# Side-chain replacements in a nanobody against integration host factor subunit beta

The site on bacterial integration host factor subunit beta posed a mixed chemical problem. Nonpolar side chains on its helices and a neighboring strand lay close to acidic and basic ones, so a binder had to cover greasy surface while accommodating the charges beside it. All structures and binding effects described here were inferred by computation, not observed.

Target sequence: MTRSDLINRLCQLHPEMDHQLIEGAVSIFFLEIVSTLQRDDRVELRGLGSFCLRKREKRMARNPKTGEPVPVEEKWIPFFKAGKKLRVAINQKSPS

Starting nanobody: QVQLVETGGGLVQAGGSLRLSCAASGRTSSIKLMAWFRQAPGTEREFVALISRNGIPLYADSVKGRFVISRDNDKNMAYLQMNSLKSEDTAIYYCGAALGLDLLAISKESLYDYWGQGTQVTVSS

This is the structural model for those sequences.
Amino acid sequence: MTRSDLINRLCQLHPEMDHQLIEGAVSIFFLEIVSTLQRDDRVELRGLGSFCLRKREKRMARNPKTGEPVPVEEKWIPFFKAGKKLRVAINQKSPS
Amino acid sequence: QVQLVETGGGLVQAGGSLRLSCAASGRTSSIKLMAWFRQAPGTEREFVALISRNGIPLYADSVKGRFVISRDNDKNMAYLQMNSLKSEDTAIYYCGAALGLDLLAISKESLYDYWGQGTQVTVSS
């Protein structure tokens, strides 16, 4: 699903909402997530969960082809923490 | 933990211009969206415009092309430049701040966690 597909889908599901409003809201949604993480901050997605950064520590891993040890450097990764409402919903096999 | 104060309201002649300011204080770094809503007597609060922290604006159809929203993150200010004012723009204008995101609620009062006291805008003929 592309961004354009998402916008078109949302317009179909919500005909009461102006198309330009939906398009702008989609842009704000994704760009705000990115910029918040770039500032090492948290963003709550109401009813879904939150994004923040997690530090992945330096460690030794194994090359899956050779089995040899390979160092993996520490780095910051985006992390999504699902909220309670989402965790409950995905375990109910909801038909929508 | 966020306080919002609107200024710049007043009486203006139809066709005129007015600039509203919203000063935020407190936990301002957590603000994701700043918005203007308005309420005429006997009506519900109506969405006017919003601006993301990244400076992306959205407008209600009724104000597109006439109003311009802007934001200064360093000063924790949002501004609403209102041009070509009409009598139907008469209302109390409220500044709102949202700390979280909801794609479908972005133009809805319920997304905004903090509100100012409002500033009256009156457009005379």
């Amino acid at each position: 699903m592309t961004r354009s597909d998402l916008i078109n889908r949302l317009c179909q599901l919500h005909p009461e909402m102006d198309h330009q409003l939906i398009e702008g809201a989609v842009s704000i949604f994704f760009l705000e997530i990115v910029s918040t993480l770039q500032r090492d901050d948290r963003v709550e997605l109401r009813g879904l969960g939150s994004f923040c950064l997690r530090k992945r520590e330096k460690r030794m891993a194994r090359n899956p082809k050779t089995g040899e040890p390979v160092p993996v450097e520490e780095k910051w990764i985006p992390f999504f923490k699902a909220g309670k409402k989402l965790r409950v919903a995905i375990n109910q096999k909801s038909p929508s | 933990q966020v306080q919002l104060v609107e200024t710049g309201g007043g009486l203006v002649q139809a066709g005129g211009s007015l600039r509203l300011s919203c000063a935020a204080s407190g936990r301002t770094s957590s603000i994701k969206l700043m918005a203007w809503f308005r309420q005429a007597p006997g009506t519900e609060r109506e969405f006017v415009a919003l601006i993301s922290r990244n400076g992306i604006p959205l407008y209600a159809d009724s104000v597109k092309g006439r109003f311009v929203i802007s934001r200064d993150n360093d000063k924790n200010m949002a501004y609403l430049q209102m041009n070509s004012l009409k009598s139907e723009d008469t209302a109390i204008y409220y500044c709102g701040a949202a700390l979280g995101l909801d794609l479908l609620a972005i133009s809805k009062e319920s997304l905004y966690d903090y509100w100012g006291q409002g500033t009256q805008v009156t457009v005379s003929s």

Residues are numbered sequentially along each chain, without an antibody numbering scheme. Every replacement was in the nanobody, usually in a binding loop (CDR1, CDR2 or CDR3). Each variant was compared with the parent sequence, meaning the best design up to that point.

## Ile56 to Leu, Leu58 to Ser

Given leucine in place of Ile56 and serine in place of Leu58, the model expected greatly diminished binding. In CDR2, Ile56 had rested on target Ile28 and Leu31, and Leu58 on target Leu21, Gly24 and Ile28. No reliable complex emerged, perhaps because small, polar serine could not cover that nonpolar helix face.

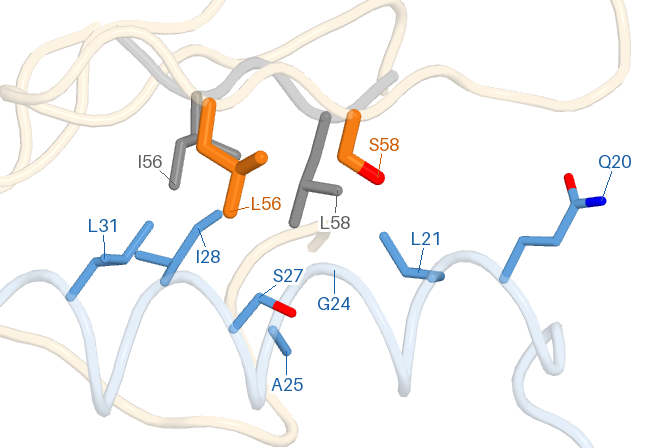
Positions 56 and 58 changing to leucine and serine near target Leu21, Ile28 and Leu31, with old side chains gray, new ones orange and target residues blue. Only one of the repeated predictions is pictured each time, with dashes for its possible hydrogen bonds; the text follows the consensus of the predictions, so the two can differ.

## Ser29 to Arg, Leu103 to Gln

The variant with arginine in place of Ser29 and glutamine in place of Leu103 was predicted to fall far below the parent sequence. Ser29 in CDR1 had only grazed target Asp41, whereas Leu103 in CDR3 had nestled against target Leu10, Ala25, Val26 and Phe29. The new binding arrangement was uncertain, but an amide would plausibly suit that greasy patch poorly.

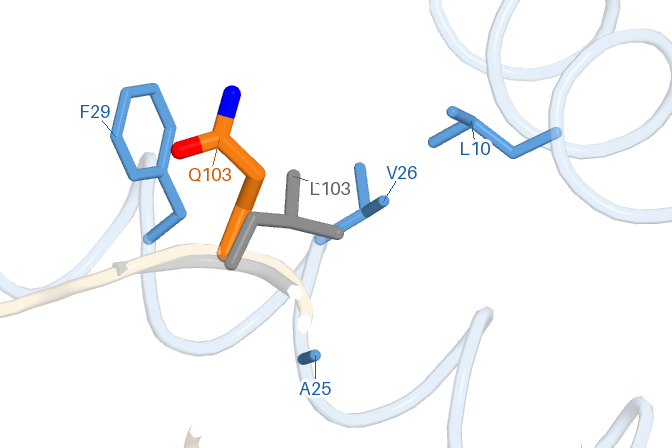
Glutamine in place of Leu103, near target Leu10, Ala25, Val26 and Phe29.

## Lys32 to Met, Asn54 to Tyr

With methionine in place of Lys32 and tyrosine in place of Asn54, predicted binding was worse. Lys32 in CDR1 had lain against target Glu32, Thr36 and Val43, and methionine kept only Val43. In CDR2, tyrosine reached target Glu32, Ser35 and Arg39, where asparagine had made little contact. However, nanobody Arg53 left target Arg39 and nanobody Leu101 left target Phe29, losses that may have outweighed the gain.

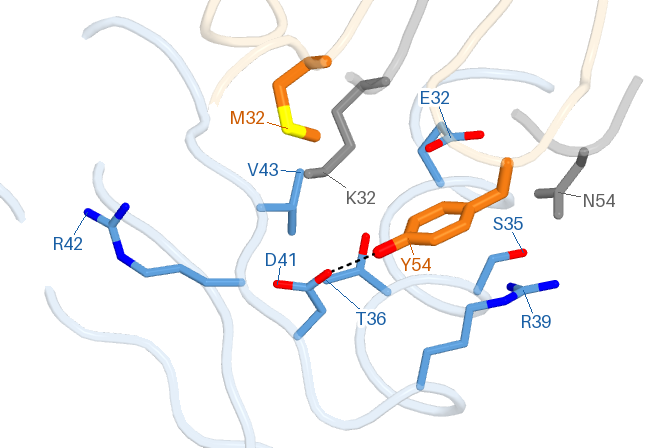
Methionine at 32 and tyrosine at 54, near target Glu32, Ser35, Arg39 and Val43.

## Arg53 to Gln, Asp113 to Trp

Given glutamine in place of Arg53 and tryptophan in place of Asp113, the model anticipated much weaker binding. Glutamine removed a like-charge pairing with target Arg39, but tryptophan removed the CDR3 aspartate's salt bridge to target Arg46. The model could not place the variant convincingly; the lost bridge was one possible cause.

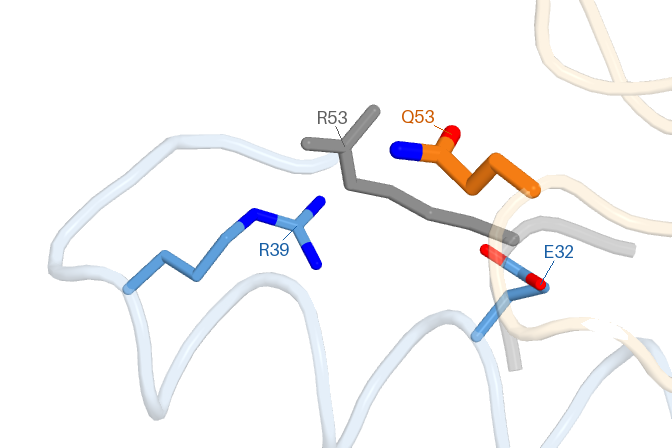
Glutamine in place of Arg53, near target Glu32 and Arg39.

## Leu101 to Ser, Asp113 to Tyr

Serine in place of Leu101 with tyrosine in place of Asp113 was predicted to underperform the parent sequence severely. Leu101 in CDR3 had sat among target Phe29, Glu32, Val43 and Leu45, its backbone hydrogen-bonded to that of target Glu44 and Arg46. Serine offered little nonpolar bulk, and tyrosine lacked aspartate's charge. Either could explain why no dependable complex appeared.

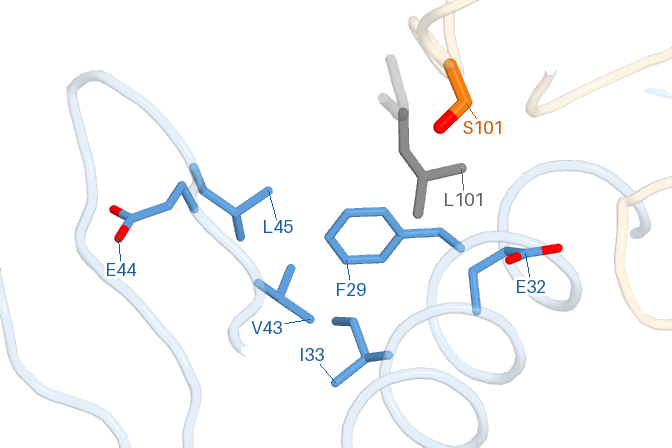
Serine in place of Leu101, near target Phe29, Val43 and Leu45.

## Gly100 to Tyr, Asp102 to Tyr

With tyrosine in place of both Gly100 and Asp102, computed binding was far worse. Gly100 had brushed target Glu44 and Arg46, and Asp102 had leaned on that arginine. The complex became uncertain, possibly because bulky rings flanking nanobody Leu101 crowded its backbone pairing with the target.

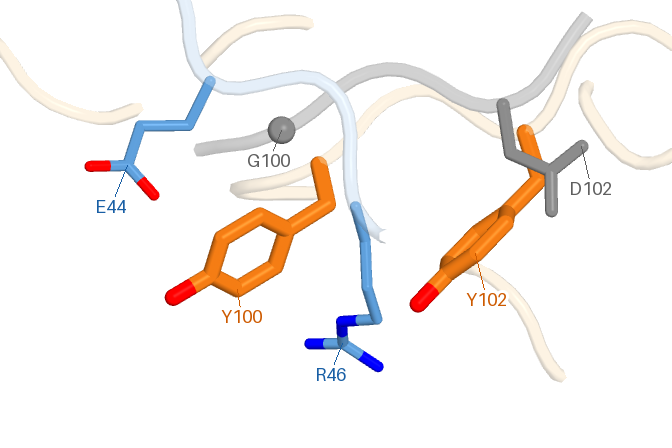
Tyrosines in place of Gly100 and Asp102, near target Glu44 and Arg46.

## Leu33 to Asn, Leu104 to Val

Given asparagine in place of Leu33 and valine in place of Leu104, the model expected sharply reduced binding and gave no trustworthy complex. Leu33 in CDR1 had skimmed target Ile28, and Leu104 in CDR3 had rested on target His14. These modest contacts did not explain so large a drop.

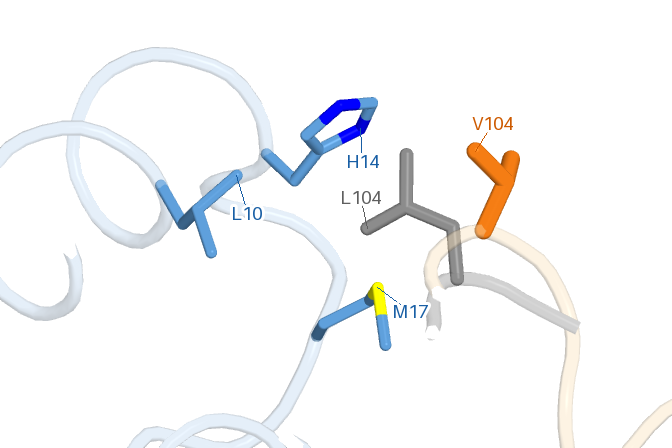
Valine in place of Leu104, overlaid on the parent's pose near target Leu10, His14 and Met17.

## Leu101 to Asp, Leu103 to Met

The variant with aspartate in place of Leu101 and methionine in place of Leu103 was predicted to trail the parent sequence badly. The leucines had both contacted target Phe29, and no convincing arrangement replaced theirs. Methionine stayed nonpolar, but aspartate would bring charge into a greasy pocket beside target Glu32, making it the likelier culprit.

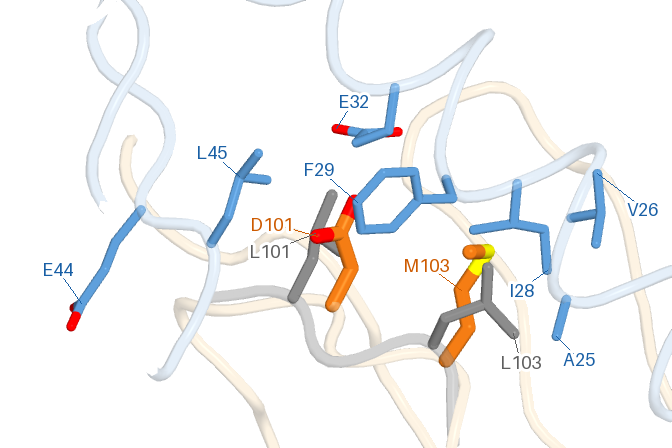
Aspartate at 101 and methionine at 103, overlaid on the parent's pose near target Val26, Phe29, Glu32 and Leu45.

## Lys32 to Ser, Leu104 to Gly

With serine in place of Lys32 and glycine in place of Leu104, modelled binding was worse. Serine lost lysine's packing and only grazed target Glu32, while glycine scarcely reached target His14 and Met17. Nanobody Ser107 also lost target Leu21. A new salt bridge from nanobody Lys108 to target Glu16 apparently could not offset the thinner packing.

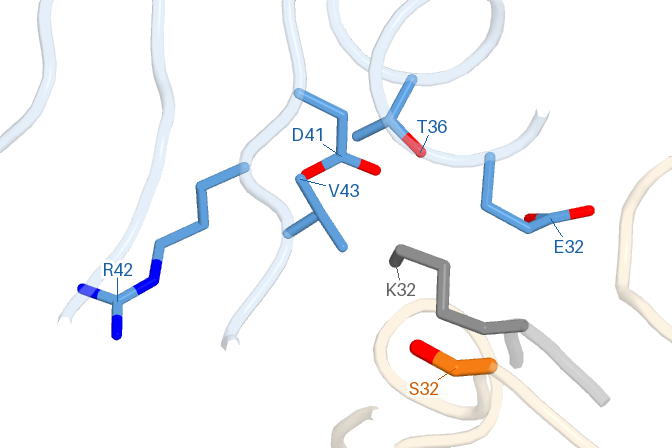
Serine in place of Lys32, near target Glu32, Thr36 and Val43.

## Ile56 to Leu, Ser107 to Thr

Given leucine in place of Ile56 and threonine in place of Ser107, the model expected improved binding, and this variant became the parent sequence. Leu56 still covered target Ile28 and Leu31, and Thr107 in CDR3 still met target Leu21. With the partners unchanged, different branching or threonine's extra methyl may have refined the fit. Leu56 was evidently tolerated, pointing to Ser58 as the first variant's liability.

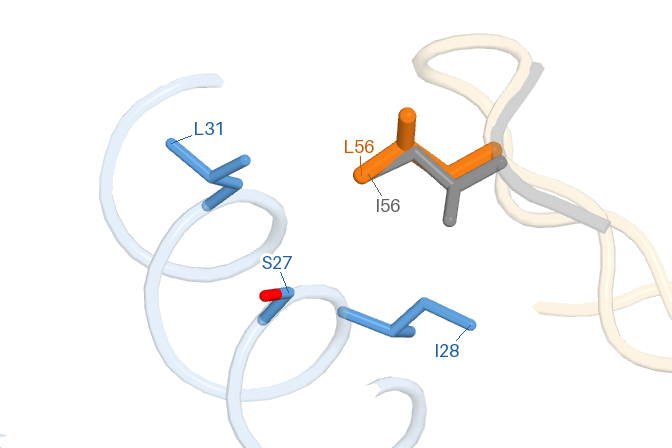
Leucine in place of Ile56, near target Ile28 and Leu31.

## Lys32 to Glu, Asp102 to Ser

Glutamate in place of Lys32 with serine in place of Asp102 was predicted to outperform the parent sequence, and both were carried forward. The lysine had by then formed a salt bridge with target Asp41 and a hydrogen bond to the target Arg42 backbone. Glutamate gave these up and lay against the like-charged target Glu32. Ser102 exchanged packing on target Arg46 for a light touch on Phe29.

Nanobody Lys64 lost its hydrogen bond to target Gln20, and some packing elsewhere lapsed. However, nanobody Ser52 and the Asn54 backbone gained hydrogen bonds to target Glu32, while nanobody Arg53 now paired with target Asp41. The benefit may therefore have come indirectly through CDR2, though neither replacement could be credited alone.

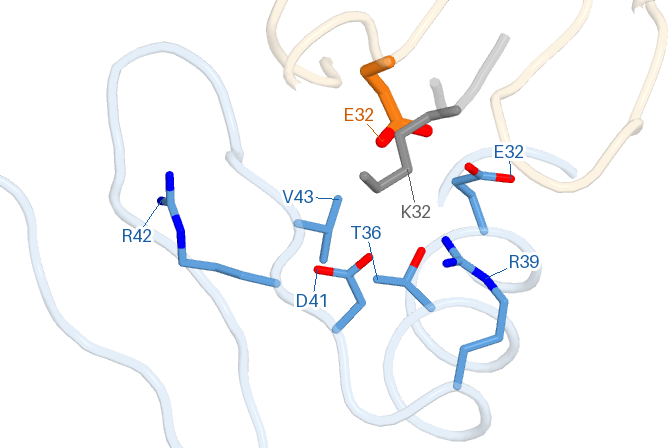
Glutamate in place of nanobody Lys32, near target Glu32, Arg39, Asp41 and Arg42.

## Asn54 to Arg, Ser102 to Asn

With arginine in place of Asn54 and asparagine in place of Ser102, predicted binding was worse. Asn54 had hydrogen-bonded to target Glu32, Thr36 and Arg39. Arginine kept only the backbone bond to target Glu32 and packing on Ser35, and neighboring nanobody Arg53 lost its own backbone bond. Asn102 remained peripheral. The compact amide at 54 probably fitted this polar cluster better than a long cation.

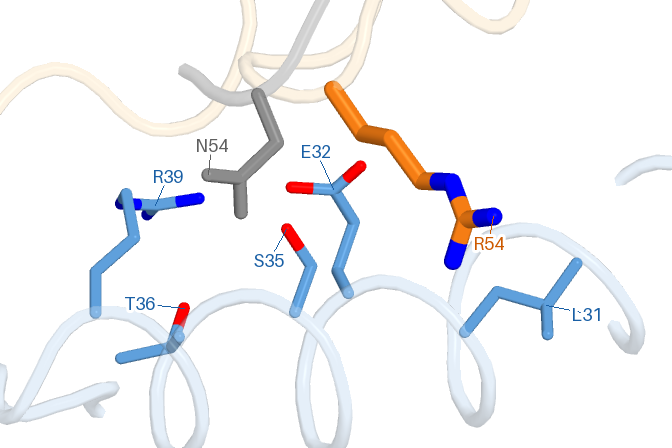
Arginine in place of Asn54, near target Glu32, Ser35, Thr36 and Arg39.

## Arg53 to Leu, Leu101 to Phe

Given leucine in place of Arg53 and phenylalanine in place of Leu101, the model expected much poorer binding. Phenylalanine retained all of Leu101's partners. Leu53 lost the salt bridge to target Asp41, and positions 53 and 54 both lost backbone bonds to target Glu32. The contacts thus implicated the arginine's removal, although strain from the larger ring remained possible.

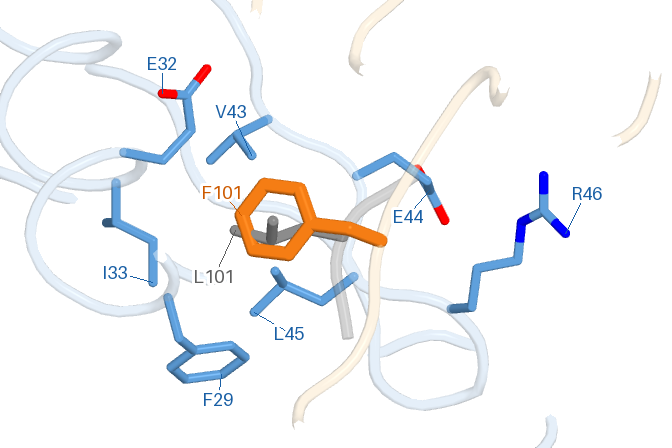
Phenylalanine in place of Leu101, near target Phe29, Val43 and Leu45.

## Leu50 to Pro, Leu56 to Glu

The variant with proline in place of Leu50 and glutamate in place of Leu56 was predicted to underperform the parent sequence. Proline lost a faint contact with target Ile28. Glu56 lay on target Ile28 and Leu31, a nonpolar setting for a carboxylate, whereas Leu56 had come to contact Leu31 and Glu32. Nanobody Asn54 lost side-chain hydrogen bonds to target Glu32 and Thr36, suggesting that either replacement had disturbed CDR2.

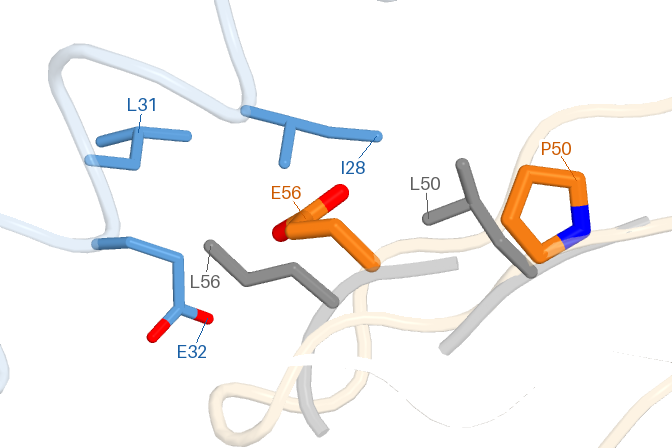
Proline at 50 and glutamate at 56, near target Ile28, Leu31 and Glu32.

## Leu104 to Gly, Ile106 to Leu

With glycine in place of Leu104 and leucine in place of Ile106, computed binding was worse. In this parent, Leu104 had covered target Leu10, His14, Met17 and Ile22, but glycine merely brushed His14. Leu106 preserved contact with target Ala25 and Ile28, so the missing side chain at 104 was the more probable cause.

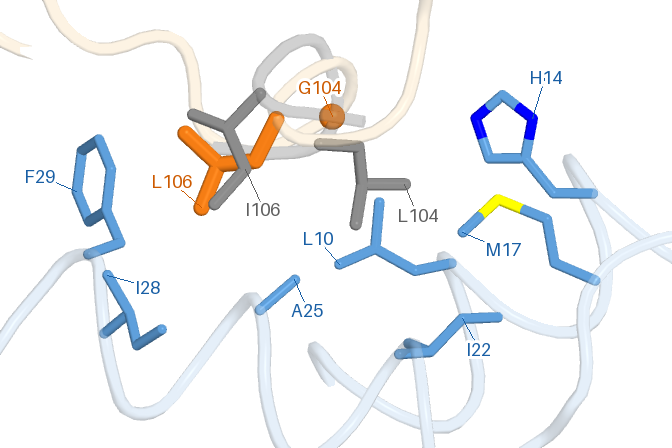
Glycine at 104 and leucine at 106, near target Leu10, His14, Met17, Ile22, Ala25 and Ile28.

## Ser102 to Asp, Leu103 to Ile

Given aspartate in place of Ser102 and isoleucine in place of Leu103, the model expected diminished binding. The restored aspartate hardly reached target Arg46. Isoleucine kept target Val26 and Phe29 but traded Leu10 for Ala25, which nanobody Leu58 no longer contacted. Branching nearer the backbone may have shortened its reach, though the aspartate could also have contributed.

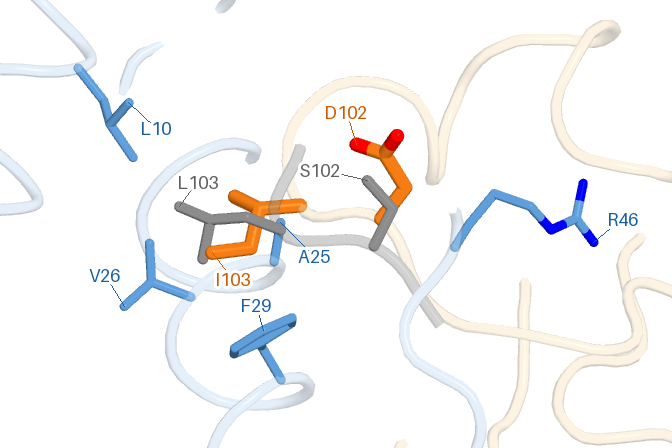
Aspartate at 102 and isoleucine at 103, near target Leu10, Ala25, Val26, Phe29 and Arg46.

## The resulting design and what the site favored

The best design carried Glu32, Leu56, Ser102 and Thr107. It was predicted to bind far better than the starting nanobody, with a confidently modelled interface.

Final nanobody: QVQLVETGGGLVQAGGSLRLSCAASGRTSSIELMAWFRQAPGTEREFVALISRNGLPLYADSVKGRFVISRDNDKNMAYLQMNSLKSEDTAIYYCGAALGLSLLAITKESLYDYWGQGTQVTVSS

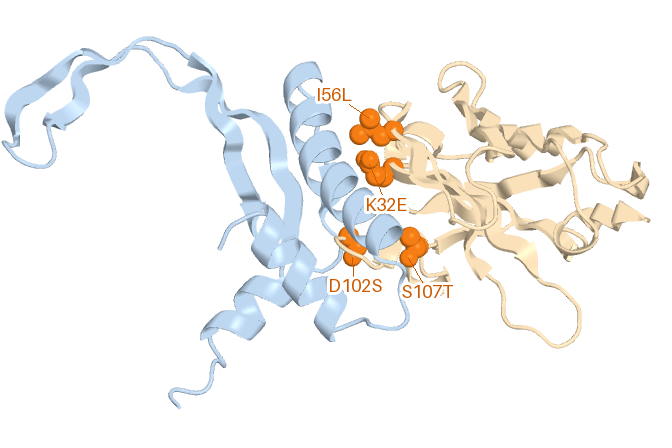
The whole final complex, with the target pale blue, the nanobody pale orange and side chains differing from the start as orange spheres.

The predictions favored aliphatic side chains over the target's nonpolar surface. Nanobody Leu101, Leu103 and Leu104 spanned the patch from target Val43 and Leu45 through Phe29 to Leu10 and Met17. Nanobody Leu56, Leu58, Ile106 and Thr107 covered the helix from target Leu21 to Leu31.

At the polar edge, they favored nanobody Ser52 and Asn54 hydrogen-bonding to target Glu32, nanobody Arg53 pairing with target Asp41, and nanobody Asp113 pairing with target Arg46. Glutamate at nanobody position 32 and small serine at 102 were favored as a pair.

Because replacements always came in pairs, individual preferences remained inferences. The predictions nevertheless argued against shrinking the contact leucines or making them polar, flanking nanobody Leu101 with bulky rings, and sacrificing CDR2's hydrogen bonds or the salt bridges made by nanobody Arg53 and Asp113.